The starting design was a nanobody directed at a bacterial VapC family toxin from a type II toxin-antitoxin system.

Target sequence: MCWLICCANIPAVAWFDALHEDEELAVSGYVVMELIQGCRNKAEQDRVQRELATYGVVWLSSTDCDQALDVFATYRFSHNAGVLDVLIGQTAVALGVPLHTFNQRHYSFIPGVQTIQPYTKSG

Starting nanobody: DVQLVESGGGVVQPGGSLRLSCVASGYTSSIAVAGWYRQAPGKEREKVAHIYKAGKAGYADSAKGRFTISRDESKNTVYLQMNSLRPEDTAAYYCRAIMSYNPTIYWGQGTLVTVSS

Residues are numbered sequentially along each chain, not by an antibody scheme. Every structure and outcome here came from computational prediction, with no assay behind it.

The nanobody sat across an acidic target loop and a more hydrophobic stretch beside it. Its Val33, Tyr37, Lys47, His50 and Arg96 gathered around target Asp22 to Glu24, while Ala32 rested on target Gly56. In CDR2, Tyr52 hydrogen-bonded to the backbone of target Glu23 and Leu25, and Lys56 formed a salt bridge with target Asp17. In CDR3, Ile98 and Pro103 both met target Leu95, and Ser100 and Asn102 paired their backbones with that of target Trp59. Each variant was built from the best design so far, called the parent.

## Variant 1

Val33Tyr in CDR1 and Thr104Tyr in CDR3 weakened the modelled interaction. In the parent, Val33 had packed against target Glu24, and Thr104 had only grazed target Leu95. An aromatic ring may have been too large at either site, but the variant could not be placed reliably, so its contacts were unknown. Neither edit was kept.

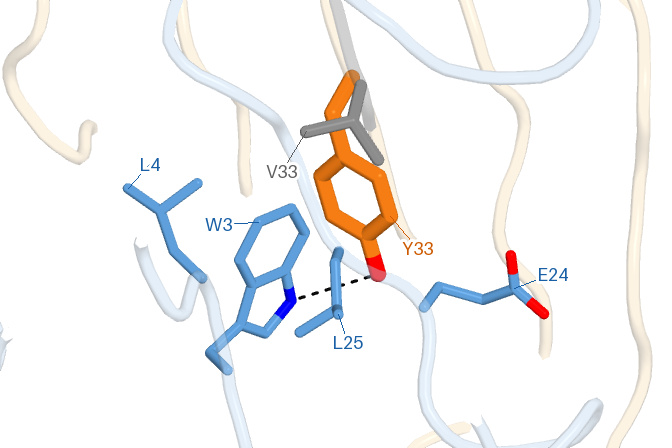
Val33Tyr beside target Trp3, Leu4, Glu24 and Leu25, with the old side chain in gray, the new one in orange and target residues in blue. In every panel, a dashed line is a polar contact in that particular model; the text follows the consensus of the predictions, so the two can differ.

## Variant 2

With Tyr52Phe and Ala54Val in CDR2 and Arg96Leu in CDR3, the modelled interaction got weaker. No dependable pose emerged. Phenylalanine lacks the hydroxyl that probably let Tyr52 bond to the target backbone, valine adds bulk where Ala54 had met target Thr54, and leucine cannot replace the salt bridge from Arg96 to target Glu24. These possible costs could not be separated, and the parent stayed.

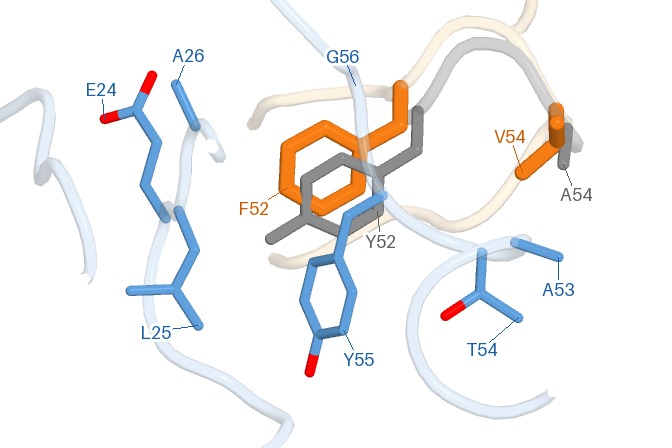
Tyr52Phe and Ala54Val near target Glu24 to Ala26 and Ala53 to Gly56.

## Variant 3

Gly58Asn in CDR2, combined with Ile98Val and Pro103Gly in CDR3, gave a weaker modelled interaction and was dropped. Gly58 had only brushed target Glu21, whereas Ile98 had packed against target Leu4 and Leu95, and Pro103 against target Val58, Trp59, Leu60 and Leu95. The new pose was uncertain, but trimming both CDR3 residues plausibly removed hydrophobic surface and loosened the loop.

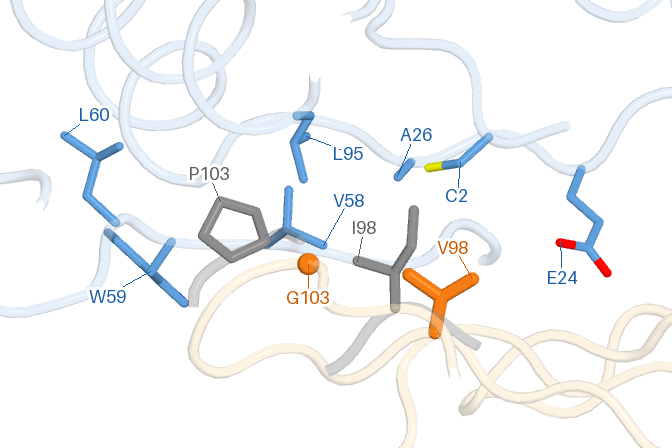
Pro103Gly and Ile98Val with target Val58, Trp59, Leu60 and Leu95.

## Variant 4

Ala34Tyr in CDR1 and Tyr52Gly in CDR2 made the modelled interaction much weaker. Glycine removed the whole side chain that had lain against target Leu25 and Tyr55. Ala34 had made no consistent target contact, so a tyrosine there may have crowded the nanobody itself. Without a trustworthy pose both explanations remained inferences, and the edits were discarded.

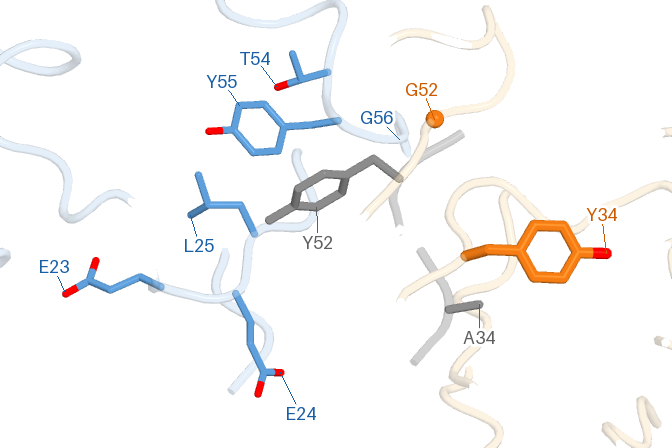
Tyr52Gly and Ala34Tyr near target Glu23 to Leu25 and Thr54 to Gly56.

## Variant 5

After Val33Lys in CDR1 and Ser100Asn and Asn102Leu in CDR3, the modelled interaction was far weaker. Lysine put a long, charged chain where compact Val33 had met target Glu24, and the other edits changed both residues that had bonded to the backbone of target Trp59. The complex was too uncertain to show which mattered, and the parent was retained.

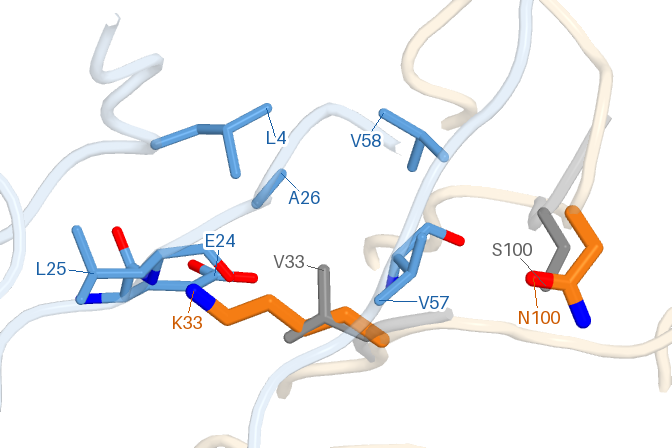
Val33Lys and Ser100Asn, laid onto the parent's pose, near target Leu4, Glu24, Ala26 and Val58.

## Variant 6

Two CDR3 edits, Ile98Phe and Asn102Ser, left the modelled interaction weaker. A rigid ring may have fitted poorly where Ile98 had met target Leu4 and Leu95, while serine shortened the residue that had rested on target Ser61. No reliable placement was available to check either idea, and both edits were set aside.

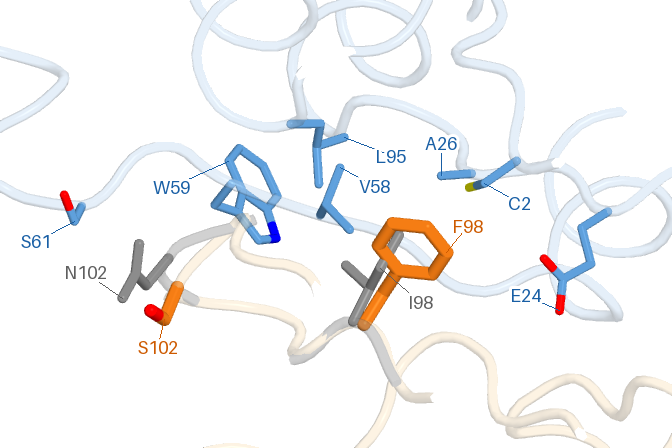
Ile98Phe and Asn102Ser with target Val58, Trp59, Ser61 and Leu95.

## Variant 7

Ala32Gly in CDR1 and Arg96Ala in CDR3 left the modelled interaction about unchanged. Gly32 lost touch with target Gly56, and Ala96 gave up the salt bridge to target Glu24, merely skimming target Trp3. His50 and Asn102 also lost hydrogen bonds. New packing by Val33, Tyr37 and Lys53, on target Trp3, Met1 and Gly56 respectively, may have compensated. The parent stayed, although its Arg96 salt bridge now looked dispensable.

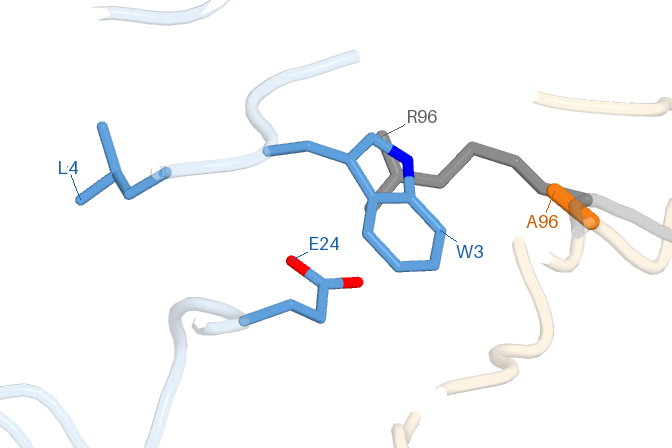
Arg96Ala beside target Trp3, Leu4 and Glu24.

## Variant 8

Pairing Lys56His in CDR2 with Pro103Leu in CDR3 weakened the modelled interaction. Histidine, shorter and mostly neutral, was unlikely to keep the salt bridge to target Asp17. Leucine preserved hydrophobicity but not the ring that had fitted against target Val58 to Leu60 and Leu95. With the pose unresolved, neither edit could be singled out, and neither was kept.

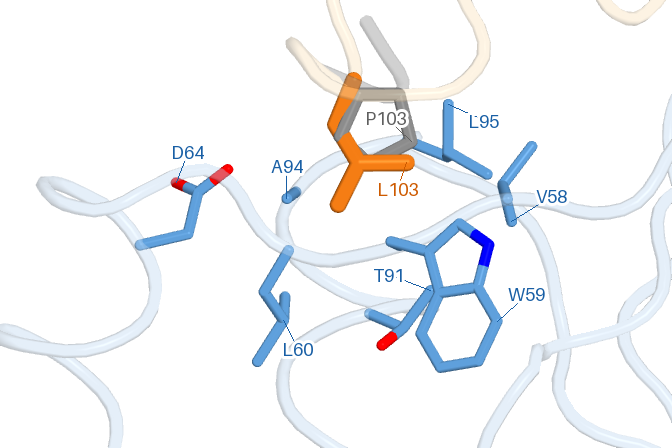
Pro103Leu among target Val58, Trp59, Leu60, Ala94 and Leu95.

## Variant 9

His50Met in CDR2 and Asn102Glu in CDR3 made little difference to the modelled interaction. Met50 still packed against target Glu24 but lost the contacts with target Asp22 and Glu23, and Glu102 no longer bonded to target Trp59. Lys53 gained packing and a backbone hydrogen bond with target Thr54, perhaps offsetting those losses. The parent was unchanged.

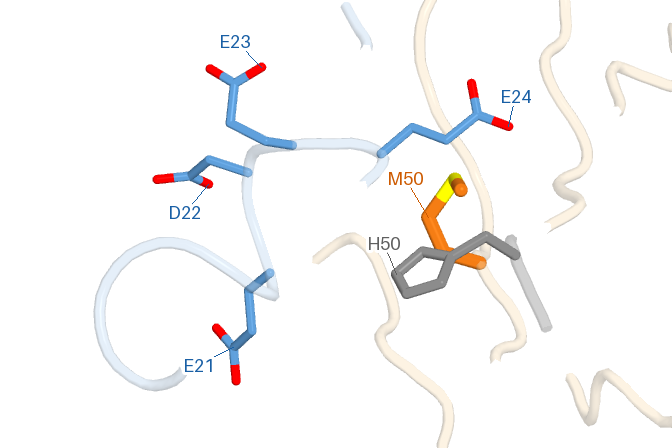
His50Met beside target Glu21 to Glu24.

## Variant 10

Lys56Arg in CDR2 and Arg96His in CDR3 strengthened the modelled interaction. Position 56 exchanged its salt bridge to target Asp17 for hydrogen bonds and packing with both target Thr54 and Tyr55, a role that suits arginine's flat, donor-rich tip. His96 held target Glu24 through a hydrogen bond instead of a salt bridge. Ile98 also reached target Cys2, while Ala54 eased off target Thr54. Their separate contributions were unknown, and both edits entered the new parent.

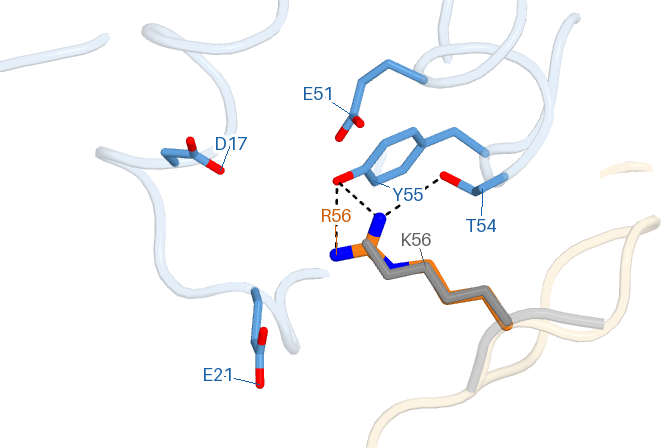
Lys56Arg with target Asp17, Glu21, Glu51, Thr54 and Tyr55.

## Variant 11

With Arg56Ile in CDR2 and Ser100Thr in CDR3, the modelled interaction became weaker. Ile56 still touched target Thr54 but made no hydrogen bonds and no longer reached target Tyr55. Thr100 preserved the backbone bond to target Trp59, which made losing arginine the likelier cause. The variant was dropped.

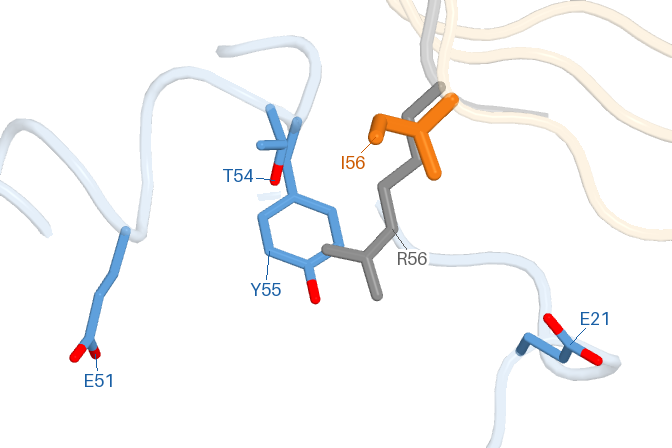
Arg56Ile near target Glu21, Glu51, Thr54 and Tyr55.

## Variant 12

Val33Ile in CDR1 and Tyr59Gly in CDR2 gave a stronger modelled interaction. One carbon larger than valine, Ile33 kept its contact with target Glu24 and extended to target Ala26 and Gly56. Tyr59 had hardly touched target Asp22, whereas Gly59 formed a backbone hydrogen bond with target Glu21, possibly because removing the ring let the chains approach. Framework Lys47 also gained a salt bridge to target Glu24. Both edits were carried forward.

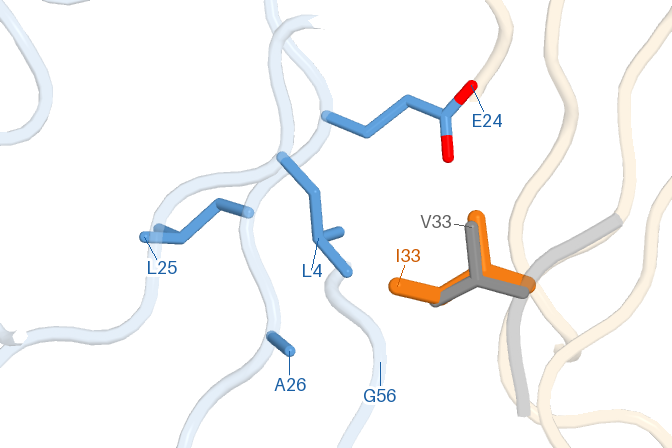
Val33Ile among target Leu4, Glu24, Leu25, Ala26 and Gly56.

## Variant 13

Ala32Phe in CDR1, together with Tyr101Val and Asn102Tyr in CDR3, sharply weakened the modelled interaction. Ala32 had sat against target Gly56, where a phenyl ring may not have fitted. Valine offered less surface than Tyr101 for target Trp59, and tyrosine added bulk where Asn102 had by now only brushed target Trp59 and Ser61. No credible pose distinguished these effects, and the parent stood.

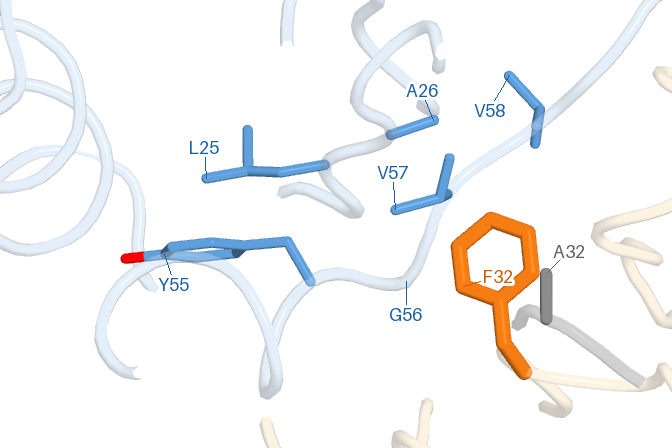
Ala32Phe near target Leu25, Ala26 and Tyr55 to Val58.

## Variant 14

With Ser100Gln and Tyr101Leu in CDR3, the modelled interaction held roughly level. Gln100 kept the hydrogen bond to target Trp59, which used only backbone atoms, and Leu101 packed against that tryptophan as tyrosine had. Framework Tyr37 and Trp107 picked up target Trp3 and Met1 without an evident net benefit. The edits were tolerated but not adopted.

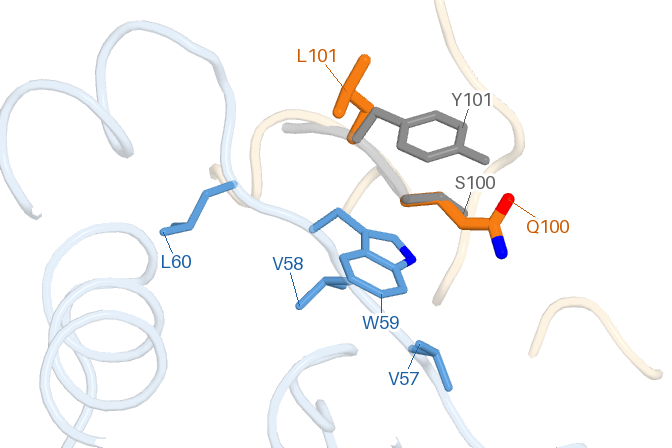
Ser100Gln and Tyr101Leu alongside target Val57 to Leu60.

## Variant 15

Two CDR2 edits, His50Ala and Gly59His, produced a much weaker modelled interaction. Ala50 kept only the packing against target Glu24, and His59 lost the backbone bond to target Glu21. Lys47 shifted its hydrogen bond from target Asp22 to Glu23 and lost its salt bridge with target Glu24. Since Met50 had been tolerated, the damage probably reflected several holds on the acidic loop failing together. The parent stayed.

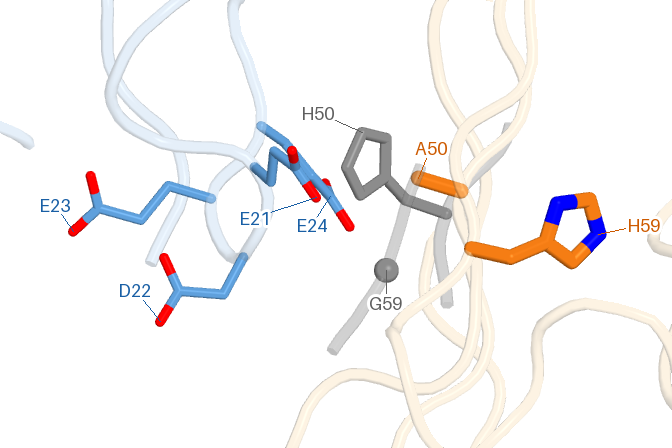
His50Ala and Gly59His beside target Glu21 to Glu24.

## Variant 16

Arg56Asn in CDR2 and Asn102Phe in CDR3 made the modelled interaction weaker. The shorter Asn56 bonded to and packed against target Thr54 but missed target Tyr55, as isoleucine had, and His96 lost packing with target Glu24. Phe102 settled on target Ser61 and Pro103 gained a backbone bond to target Leu95, apparently too little to compensate. Neither edit was retained.

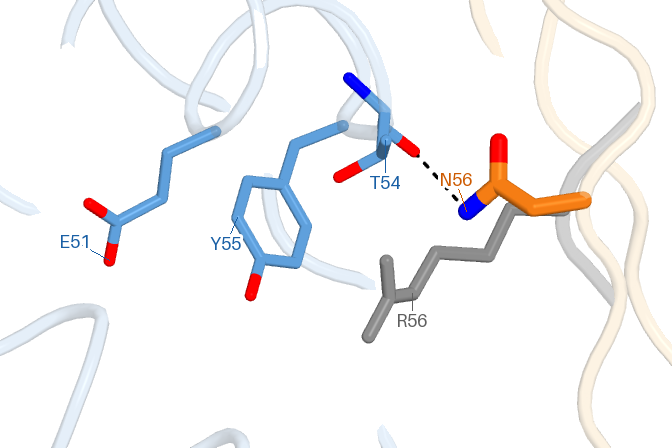
Arg56Asn with target Glu51, Thr54 and Tyr55.

## Variant 17

Combining Tyr52Asp and Ala54Asn in CDR2 with Ile98Val in CDR3 greatly weakened the modelled interaction. Asp52 touched only target Thr54, losing the bond to target Leu25 and the packing against target Tyr55 and Gly56. Its negative charge may also have been unwelcome near the acidic loop, where Lys47 lost its salt bridge. Asn54 gained a bond to the backbone of target Ala53, and Val98 still met target Leu95, so position 52 was the leading suspect. The variant was discarded.

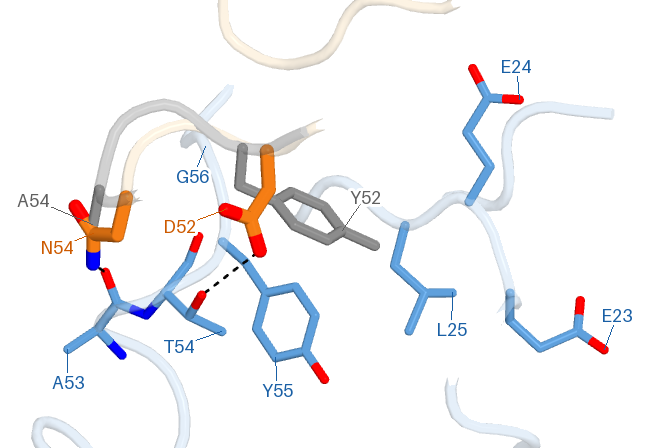
Tyr52Asp and Ala54Asn near target Glu23 to Leu25 and Ala53 to Gly56.

## Variant 18

After Lys53Ser and Ala54Gly in CDR2 and Ser100Thr in CDR3, the modelled interaction got stronger. Ser53 made only light contact, but Gly54 and Arg56 gained backbone bonds to target Tyr55 and Thr54, respectively. Smaller residues may have let CDR2 lie closer, although Arg56 lost its hydrogen bond to target Tyr55, and Ile33 and Tyr52 shed some packing. Thr100 kept the bond to target Trp59, while Tyr37 reached target Trp3 and Pro103 reached target Ala94. All three edits were kept.

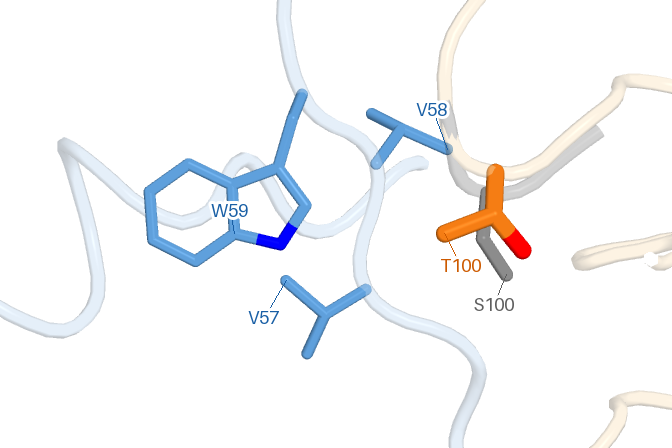
Ser100Thr alongside target Val57, Val58 and Trp59.

## The final design

Variant 18 was the best overall, with a far stronger modelled interaction than the start and a confidently predicted interface. It carried Val33Ile, Lys53Ser, Ala54Gly, Lys56Arg, Tyr59Gly, Arg96His and Ser100Thr.

Final nanobody: DVQLVESGGGVVQPGGSLRLSCVASGYTSSIAIAGWYRQAPGKEREKVAHIYSGGRAGGADSAKGRFTISRDESKNTVYLQMNSLRPEDTAAYYCHAIMTYNPTIYWGQGTLVTVSS

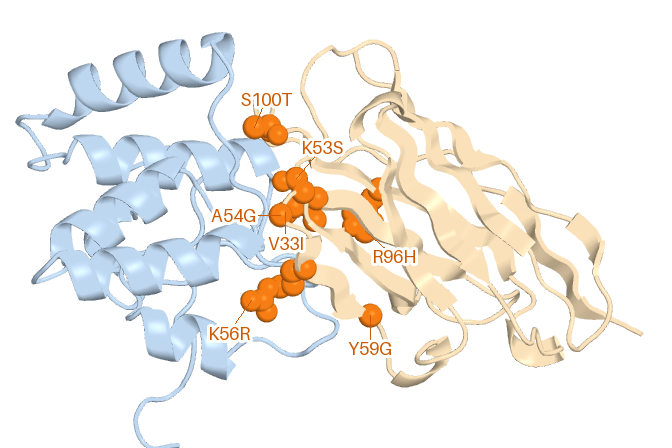
The whole final complex, with the target in pale blue, the nanobody in pale orange and side chains that differ from the start as orange spheres.

## What the predictions favored

Because edits always came in groups, preferences at single positions were inferences. Along target Thr54 to Gly56, the predictions favored a close-fitting CDR2, with tyrosine at 52 for both packing and hydrogen bonding, small residues at 53 and 54, and arginine at 56. That arginine finally spanned target Thr54 and Tyr55 and formed a salt bridge with target Glu51.

At the acidic loop, target Glu21 to Glu24, they favored hydrogen bonds from His50, His96 and the Gly59 backbone, supported by salt bridges from framework Lys47 and Lys64. Hydrophobic contacts were best served by modest side chains: alanine at 32, isoleucine at 33 and 98, and proline at 103, the last two sharing target Leu95. Tyr37, Ile105 and Trp107 added packing around target Trp3. Nanobody positions 100 and 101 tolerated changes that preserved the backbone bond and packing with target Trp59.

The predictions argued against variants that replaced Tyr52 or Pro103, shortened Arg56, put aromatic bulk at 32, 33 or 98, or loosened several contacts with the acidic loop at once.